# Fitting a minibinder to nucleoside 2-deoxyribosyltransferase

The surface this binder covers on nucleoside 2-deoxyribosyltransferase from Lachnospiraceae is a stretch of helix with exposed tyrosines, bordered by loops that mix hydrophobic and charged side chains. The binder has 78 residues and reaches it with three helices. All structures and binding outcomes here are computed, not measured.

Target sequence: MEKCFVIMPFEKNLDEVYHRLIKPTVEKKGYEVKRSDEIYGNQPIIEDITTEIRTANVLIADVTGKNPNVNYELGYAHALGKEVIIITQDINDIPFDYRHRRAIIYKTTDFDWKDKLEKALSRTLDVVMKK

Starting binder sequence: SIEEYLREYDETDKEMLEAGAAAAKNHKHSDEIAKHYYQYQRSVQKALKSNKSKEEVLREILELEKEFIKKIKEILAQ

The predicted pose of the binder on its target:
Amino acid sequence: MEKCFVIMPFEKNLDEVYHRLIKPTVEKKGYEVKRSDEIYGNQPIIEDITTEIRTANVLIADVTGKNPNVNYELGYAHALGKEVIIITQDINDIPFDYRHRRAIIYKTTDFDWKDKLEKALSRTLDVVMKK
Amino acid sequence: SIEEYLREYDETDKEMLEAGAAAAKNHKHSDEIAKHYYQYQRSVQKALKSNKSKEEVLREILELEKEFIKKIKEILAQ
Repeated sequence: MEKCFVIMPFEKNLDEVYHRLIKPTVEKKGYEVKRSDEIYGNQPIIEDITTEIRTANVLIADVTGKNPNVNYELGYAHALGKEVIIITQDINDIPFDYRHRRAIIYKTTDFDWKDKLEKALSRTLDVVMKK
Repeated sequence: SIEEYLREYDETDKEMLEAGAAAAKNHKHSDEIAKHYYQYQRSVQKALKSNKSKEEVLREILELEKEFIKKIKEILAQ
């Protein structure tokens, strides 16, 4: 089973985005999906995040809000040559070194944001799967 | 101030990306680095759940970032 690891800020308002949209979309593509919050609960602490990044076939990084843990994990994944899909609610939150990359921008204030994000993410995952 | 925080955050933003990249390439100390990253994340979560003002929490998180970056650089220099 292909593995997807989701790098997200520790923000309560993004929890709905993960559970209601990112996770279902990724699972429909046949990926096993995990997020760092789910890993650090009752699981062994040492190396969980690094092992998940190393074994992931694709990563999704939500850089909304410029959280520093996202930047560390993104740099880690990029150095390993991992396929990373960047998503954000604010294009200005994309780290400088990644601004030349395509990113999926979504705005939860749009009435159709879930459909737009789902379609963009699904198309991007299709491209990644064929590589 | 928020403007001062954002300026310092932009500086550490690059350092965090670089620290992650360097950590990914360091097999010798990978367990130790992972342990410090986990401890850093726990400290950030504690600050976010505190009763402190938003500005105080943001300042604390920035200091935790700087401390983490310094520690990783020390480990990588060994």

Initially, binder helix 1 runs from target K66 past Y72 to Y76 and L80. Helix 2 meets target F10, I45, I49 and E73, while helix 3 touches target P68 and Y72. Each variant is made from the baseline, the best design so far, and compared with it.

## D13P, Y37I and Y38R

What follows from combining D13P in helix 1 with Y37I and Y38R in helix 2?

Result: The variant ranks worse in the prediction, and the binder shifts. P13 touches target K66 instead of hydrogen bonding to N71, and R38 moves from target I45 to I46. I37 still meets target I49 and Y72 but loses the tyrosine's hydrogen bonds to the N69 backbone and E73. Proline may also strain the helix, though no single mutation can be blamed.

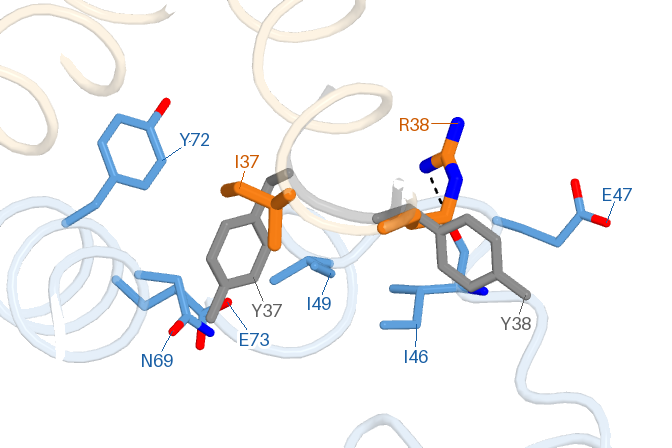
Y37I and Y38R near target I46, I49, Y72 and E73, with the old binder laid onto the new pose, old side chains gray, new ones orange and target residues blue. Only one of the repeated predictions is pictured each time, with dashes for its possible hydrogen bonds; the text goes by what most predictions agree on, which may be fewer bonds.

## Y38R

What does Y38R do alone?

Result: Predicted affinity is about unchanged. The binder gives up tyrosine packing on target I45, while arginine lies against target E47 and hydrogen bonds to its backbone. The exchange seems even, and the starting design remains the baseline.

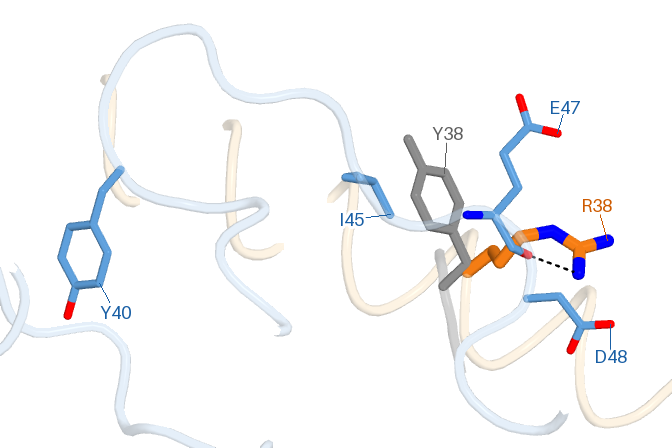
Y38R beside target I45 and E47.

## Q41L

How does leucine compare with glutamine at position 41 of helix 2?

Result: Predicted affinity rises. Q41 touched target F10 and hydrogen bonded to E73, whereas L41 packs against target I45 and N69. Binder Q45 also gains a hydrogen bond to the target I39 backbone. Nonpolar packing in this isoleucine-rich region seems worth more than the lost bond. Q41L joins the baseline.

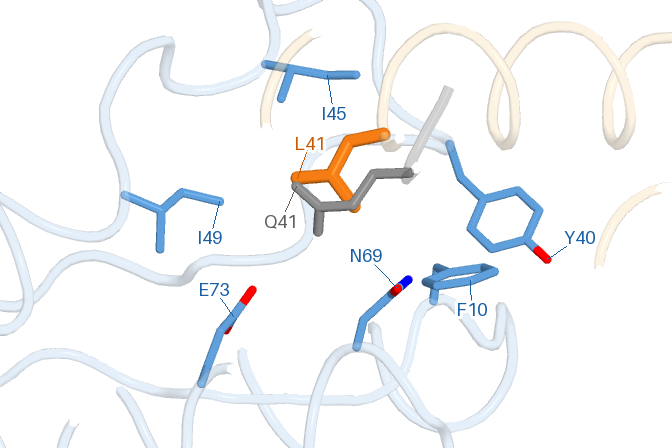
Q41L among target F10, I45, N69 and E73.

## Y37V

What happens with valine at position 37 of helix 2?

Result: The predicted effect is strongly negative, and no reliable binding pose emerges. Binder Y37 rested against target I49, Y72 and E73, hydrogen bonding to E73 and the N69 backbone. Valine, like the earlier isoleucine, lacks both the reach and the hydroxyl, which probably explains the loss. Y37 stays.

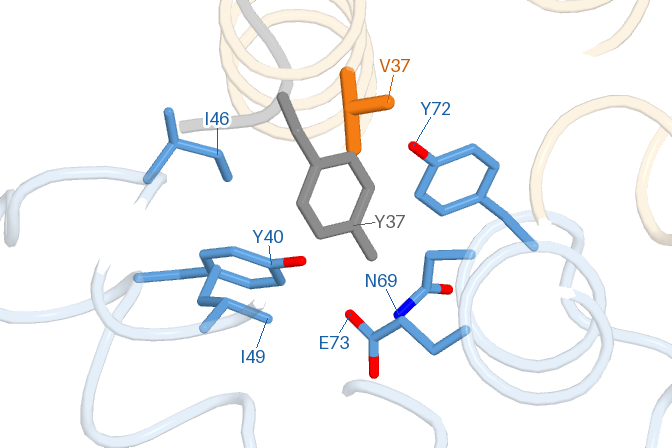
Y37V with target I49, N69, Y72 and E73.

## I33E

What does a negative charge do at position 33 of helix 2?

Result: I33E comes out behind in the prediction. Either side chain only grazes target Y72, so direct contacts explain little. Elsewhere, binder A23 loses target Y72, and binder Y38 and L41 lose target I45, suggesting an indirect disturbance. I33 is retained.

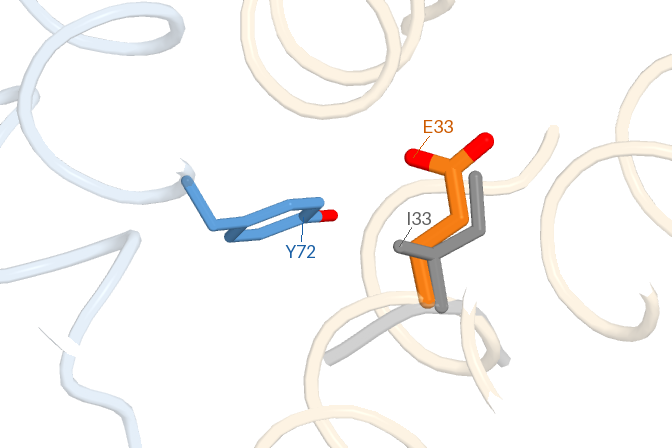
I33E near target Y72.

## A24D

How does aspartate fare at position 24 of helix 1?

Result: It is predicted to be very harmful, leaving the binder without a dependable pose. Binder A24 nestles against target Y76 and L80, with its backbone hydrogen bonded to target R54. Although that arginine might seem to invite an acid, the spot is probably too tight and nonpolar for one. Alanine stays.

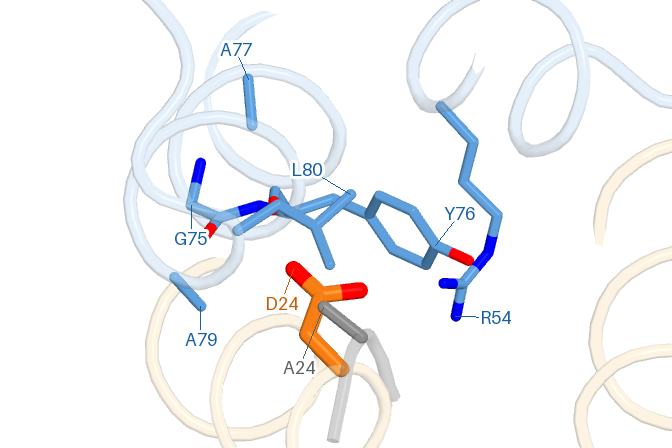
A24D laid onto the earlier pose, beside target R54, Y76 and L80.

## F68M

What comes of putting methionine at position 68 of helix 3?

Result: Predicted affinity falls sharply. Binder F68 packed against target Y72, but methionine makes no lasting contact with the target. Binder I72 reaches that tyrosine instead, while binder Y37 loses target I49. The ring may both cover the tyrosine and support helix 2, and it is kept.

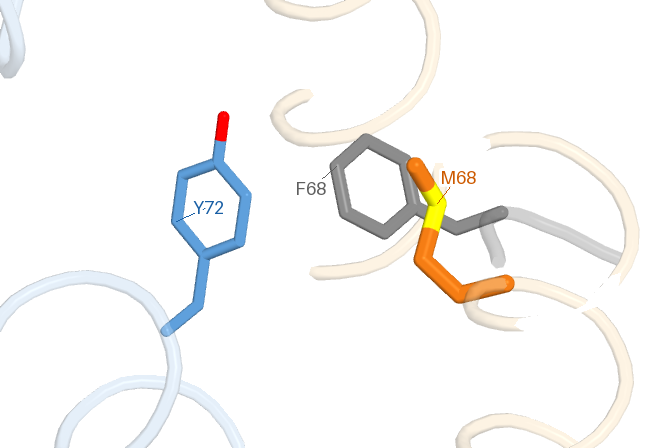
F68M near target Y72.

## D13S

What does serine do at position 13 of helix 1?

Result: The variant ranks better in the prediction. In this baseline, D13 only brushes target K66, N67, P68 and N71. S13 settles against K66 and hydrogen bonds to its backbone, while its own backbone bonds to target N71. Binder Y9 loses its bond to K66, but T12 gains target P68. A small hydroxyl-bearing side chain plausibly fits this loop more closely, and D13S is carried forward.

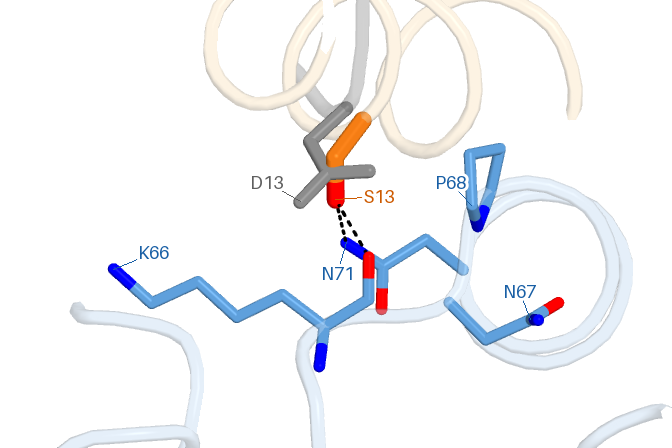
D13S beside target K66, N67, P68 and N71.

## Y38R revisited

How does Y38R behave in the current baseline?

Result: It is predicted to be harmless, with no clear benefit. Binder Y38 now covers target I45, I46 and E47. Arginine trades the isoleucines for a salt bridge and a backbone hydrogen bond to E47. Water competes for exposed polar groups, which may limit the reward. Y38 remains.

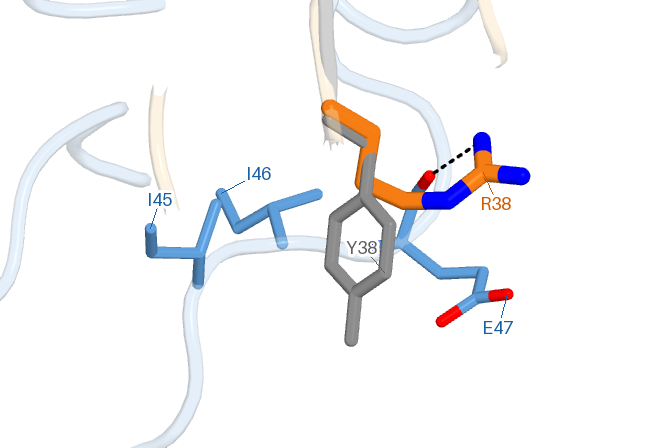
Y38R with target I45, I46 and E47.

## A34Q

What does glutamine bring to position 34 of helix 2?

Result: The predicted effect is neutral. Binder A34 hardly reaches the target, while glutamine touches target D48 and T50 and hydrogen bonds to the E47 backbone. Ordering a flexible side chain may cost as much as these contacts return. The mutation is not kept.

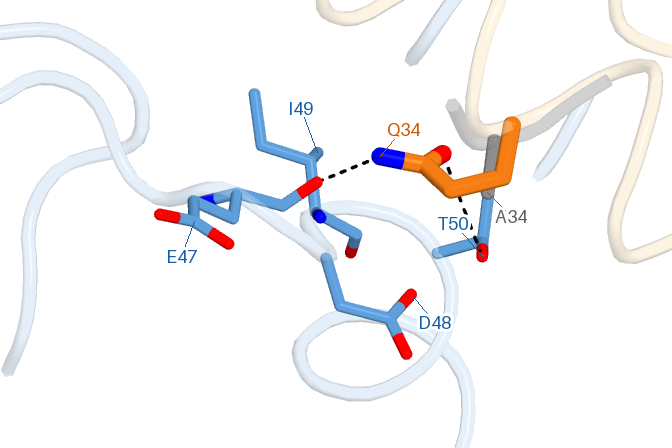
A34Q near target E47, D48 and T50.

## T12F

What is the effect of an aromatic ring at position 12 of helix 1?

Result: Predicted affinity falls. Binder T12 sat against target P68, yet the larger phenylalanine finds no stable contact. Binder Y9 also loses a hydrogen bond to the target G65 backbone. The ring apparently has nowhere useful to settle, so threonine stays.

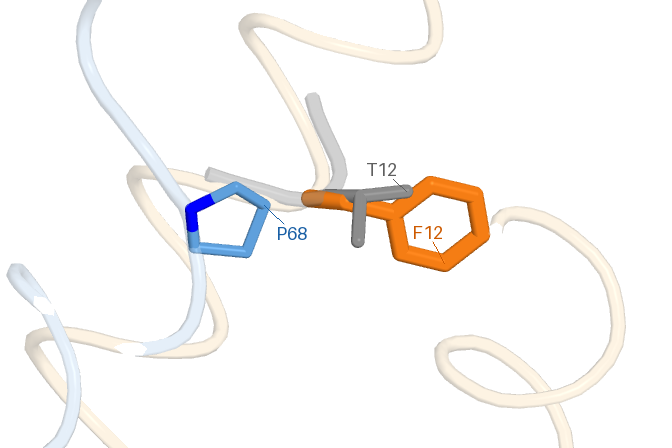
T12F near target P68.

## A23S

What does adding a hydroxyl at position 23 of helix 1 do?

Result: The predicted ranking hardly moves. Serine preserves alanine's packing against target Y72 and Y76 and adds a hydrogen bond to Y72, while binder T12 loses target P68. Either small residue seems to fit, and the baseline keeps alanine.

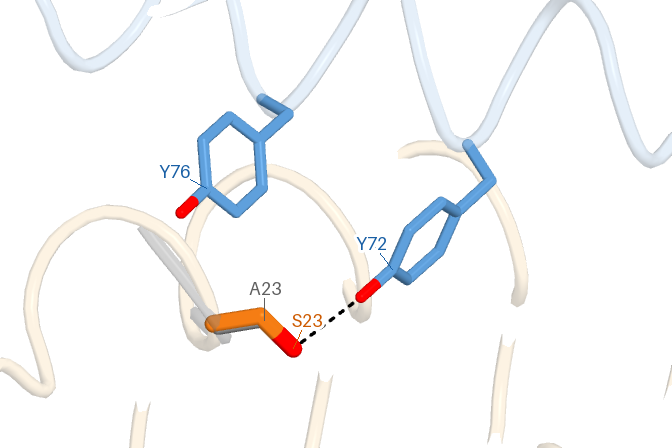
A23S against target Y72 and Y76.

## L48F

How does phenylalanine compare with leucine at position 48 of helix 2?

Result: L48F ranks worse in the prediction. Leucine touched target I39, whereas the ring meets target F10. In helix 1, binder Y9 and S13 lose their hydrogen bonds to the backbone of target G65 and K66, respectively. The bulkier residue may alter how the binder sits, so L48 is retained.

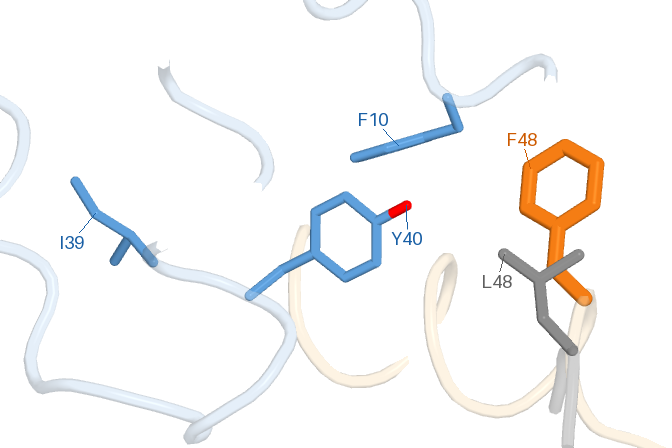
L48F among target F10, I39 and Y40.

## F68S

What happens with serine at position 68 of helix 3?

Result: The predicted effect is negative. Like methionine, serine fails to hold target Y72, and binder Y37 again loses target I49. Binder K25 and Y38 gain contacts with target A79 and I49, respectively, though the contacts do not settle why serine costs less than methionine did. Both variants point to the value of the ring, which stays.

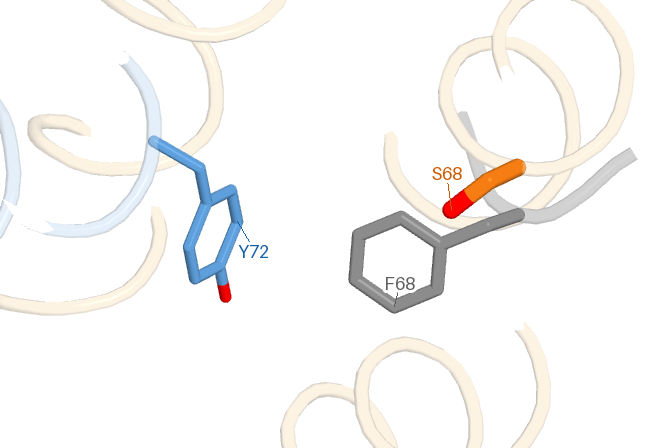
F68S near target Y72.

## Y9Q, L17F and S30L

What follows from combining Y9Q and L17F in helix 1 with S30L in helix 2?

Result: The variant comes out ahead in the prediction. F17 keeps leucine's contacts with target N71, L74, G75 and P95 and extends to H78, D97 and Y98. L30 lies against target R54, where serine had no consistent contact. Q9 still touches target P68 but loses the bond to the G65 backbone. Binder D31 also comes close to target D48, a potentially repulsive pairing.

Broader packing is a plausible source of the gain, but the mutations' contributions cannot be separated. All three enter the baseline.

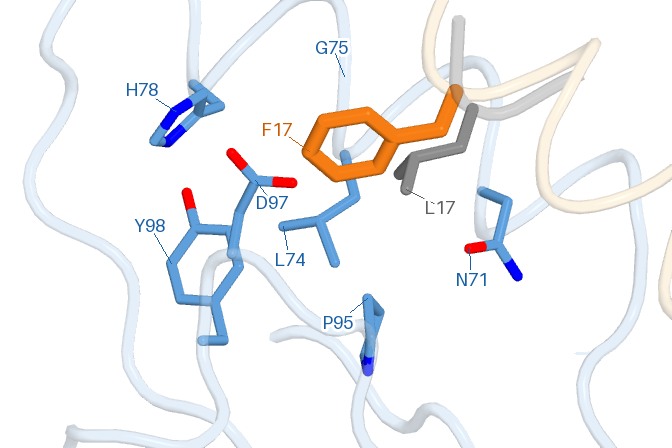
L17F among target L74, H78, P95 and Y98.

## F17N, G20Y and L48W

What do F17N and G20Y in helix 1 do together with L48W in helix 2?

Result: Predicted affinity drops steeply, and the binder moves. N17 leaves the patch around target L74, P95 and Y98, hydrogen bonding instead to N71 and the K66 backbone. Binder G20 only skimmed target Y72, G75 and Y76, while its tyrosine replacement presses on P68 and Y72. W48 keeps target Y40 but loses F10 and I39.

The salt bridge from binder D10 to target K66 disappears, and one forms between binder K25 and target D97. Lost hydrophobic packing and added bulk could each contribute. None of these mutations is kept.

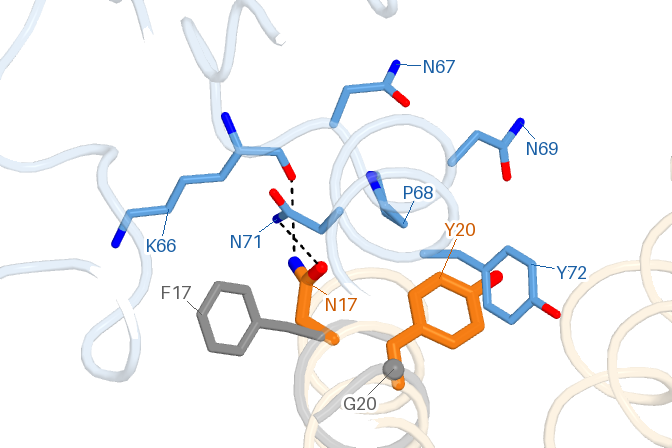
F17N and G20Y near target K66, P68, N71 and Y72, with the old binder laid onto the new pose.

## V44A

What does trimming position 44 of helix 2 to alanine do?

Result: Predicted affinity holds roughly steady. Both residues touch target F10. With alanine, binder Y40 also reaches F10 and binder L41 reaches target I49, perhaps making up for the smaller side chain. V44 stays.

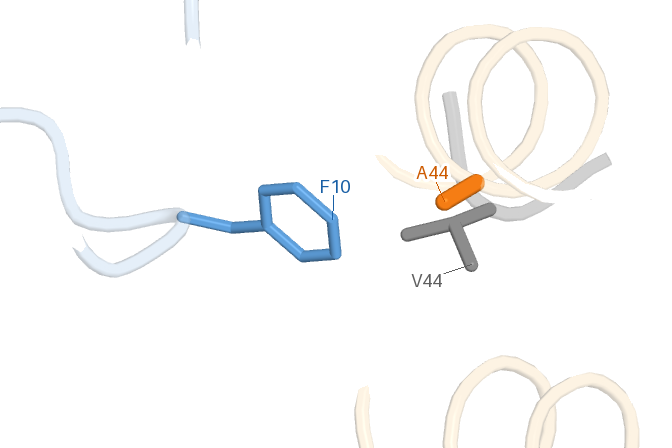
V44A beside target F10.

## What this target wants from a binder

The best design carries Y9Q, D13S, L17F, S30L and Q41L. It ranks far better than the start in the prediction and has a confidently modelled interface.

Final binder sequence: SIEEYLREQDETSKEMFEAGAAAAKNHKHLDEIAKHYYQYLRSVQKALKSNKSKEEVLREILELEKEFIKKIKEILAQ

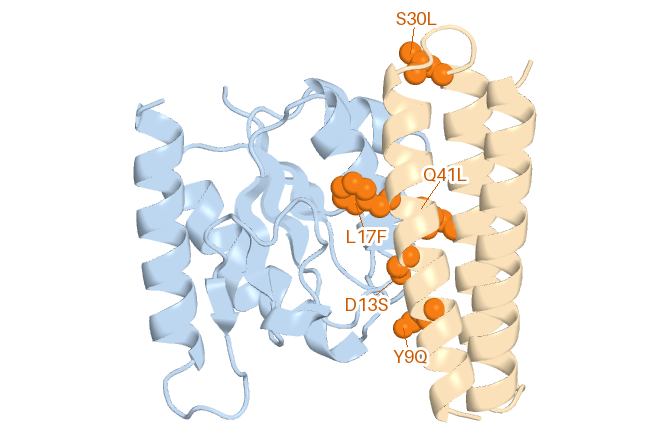
The final complex, with the target pale blue, the binder pale orange and side chains that differ from the start shown as orange spheres.

The predictions favor aromatic residues around target Y72: binder F68 against its ring, and binder Y37, which also hydrogen bonds to target N69 and E73. They favor small side chains where helix 1 lies close, with serine at 13 by the target K66 loop, alanine or serine at 23, and alanine at 24 against target Y76 and L80.

Leucines at binder positions 41 and 48 suit the hydrophobic surface of target F10, I39 and I45. Binder F17 covers the patch around target L74, P95 and Y98, and L30 meets target R54, although their support comes only from a combined variant.

The predictions argue against replacing binder Y37 or F68 with the nonaromatic residues tried, placing acids at 24 or 33, and adding bulky rings at 12 or 48. Extra polar contacts from positions 23, 34 and 38 are tolerated but bring no clear predicted gain.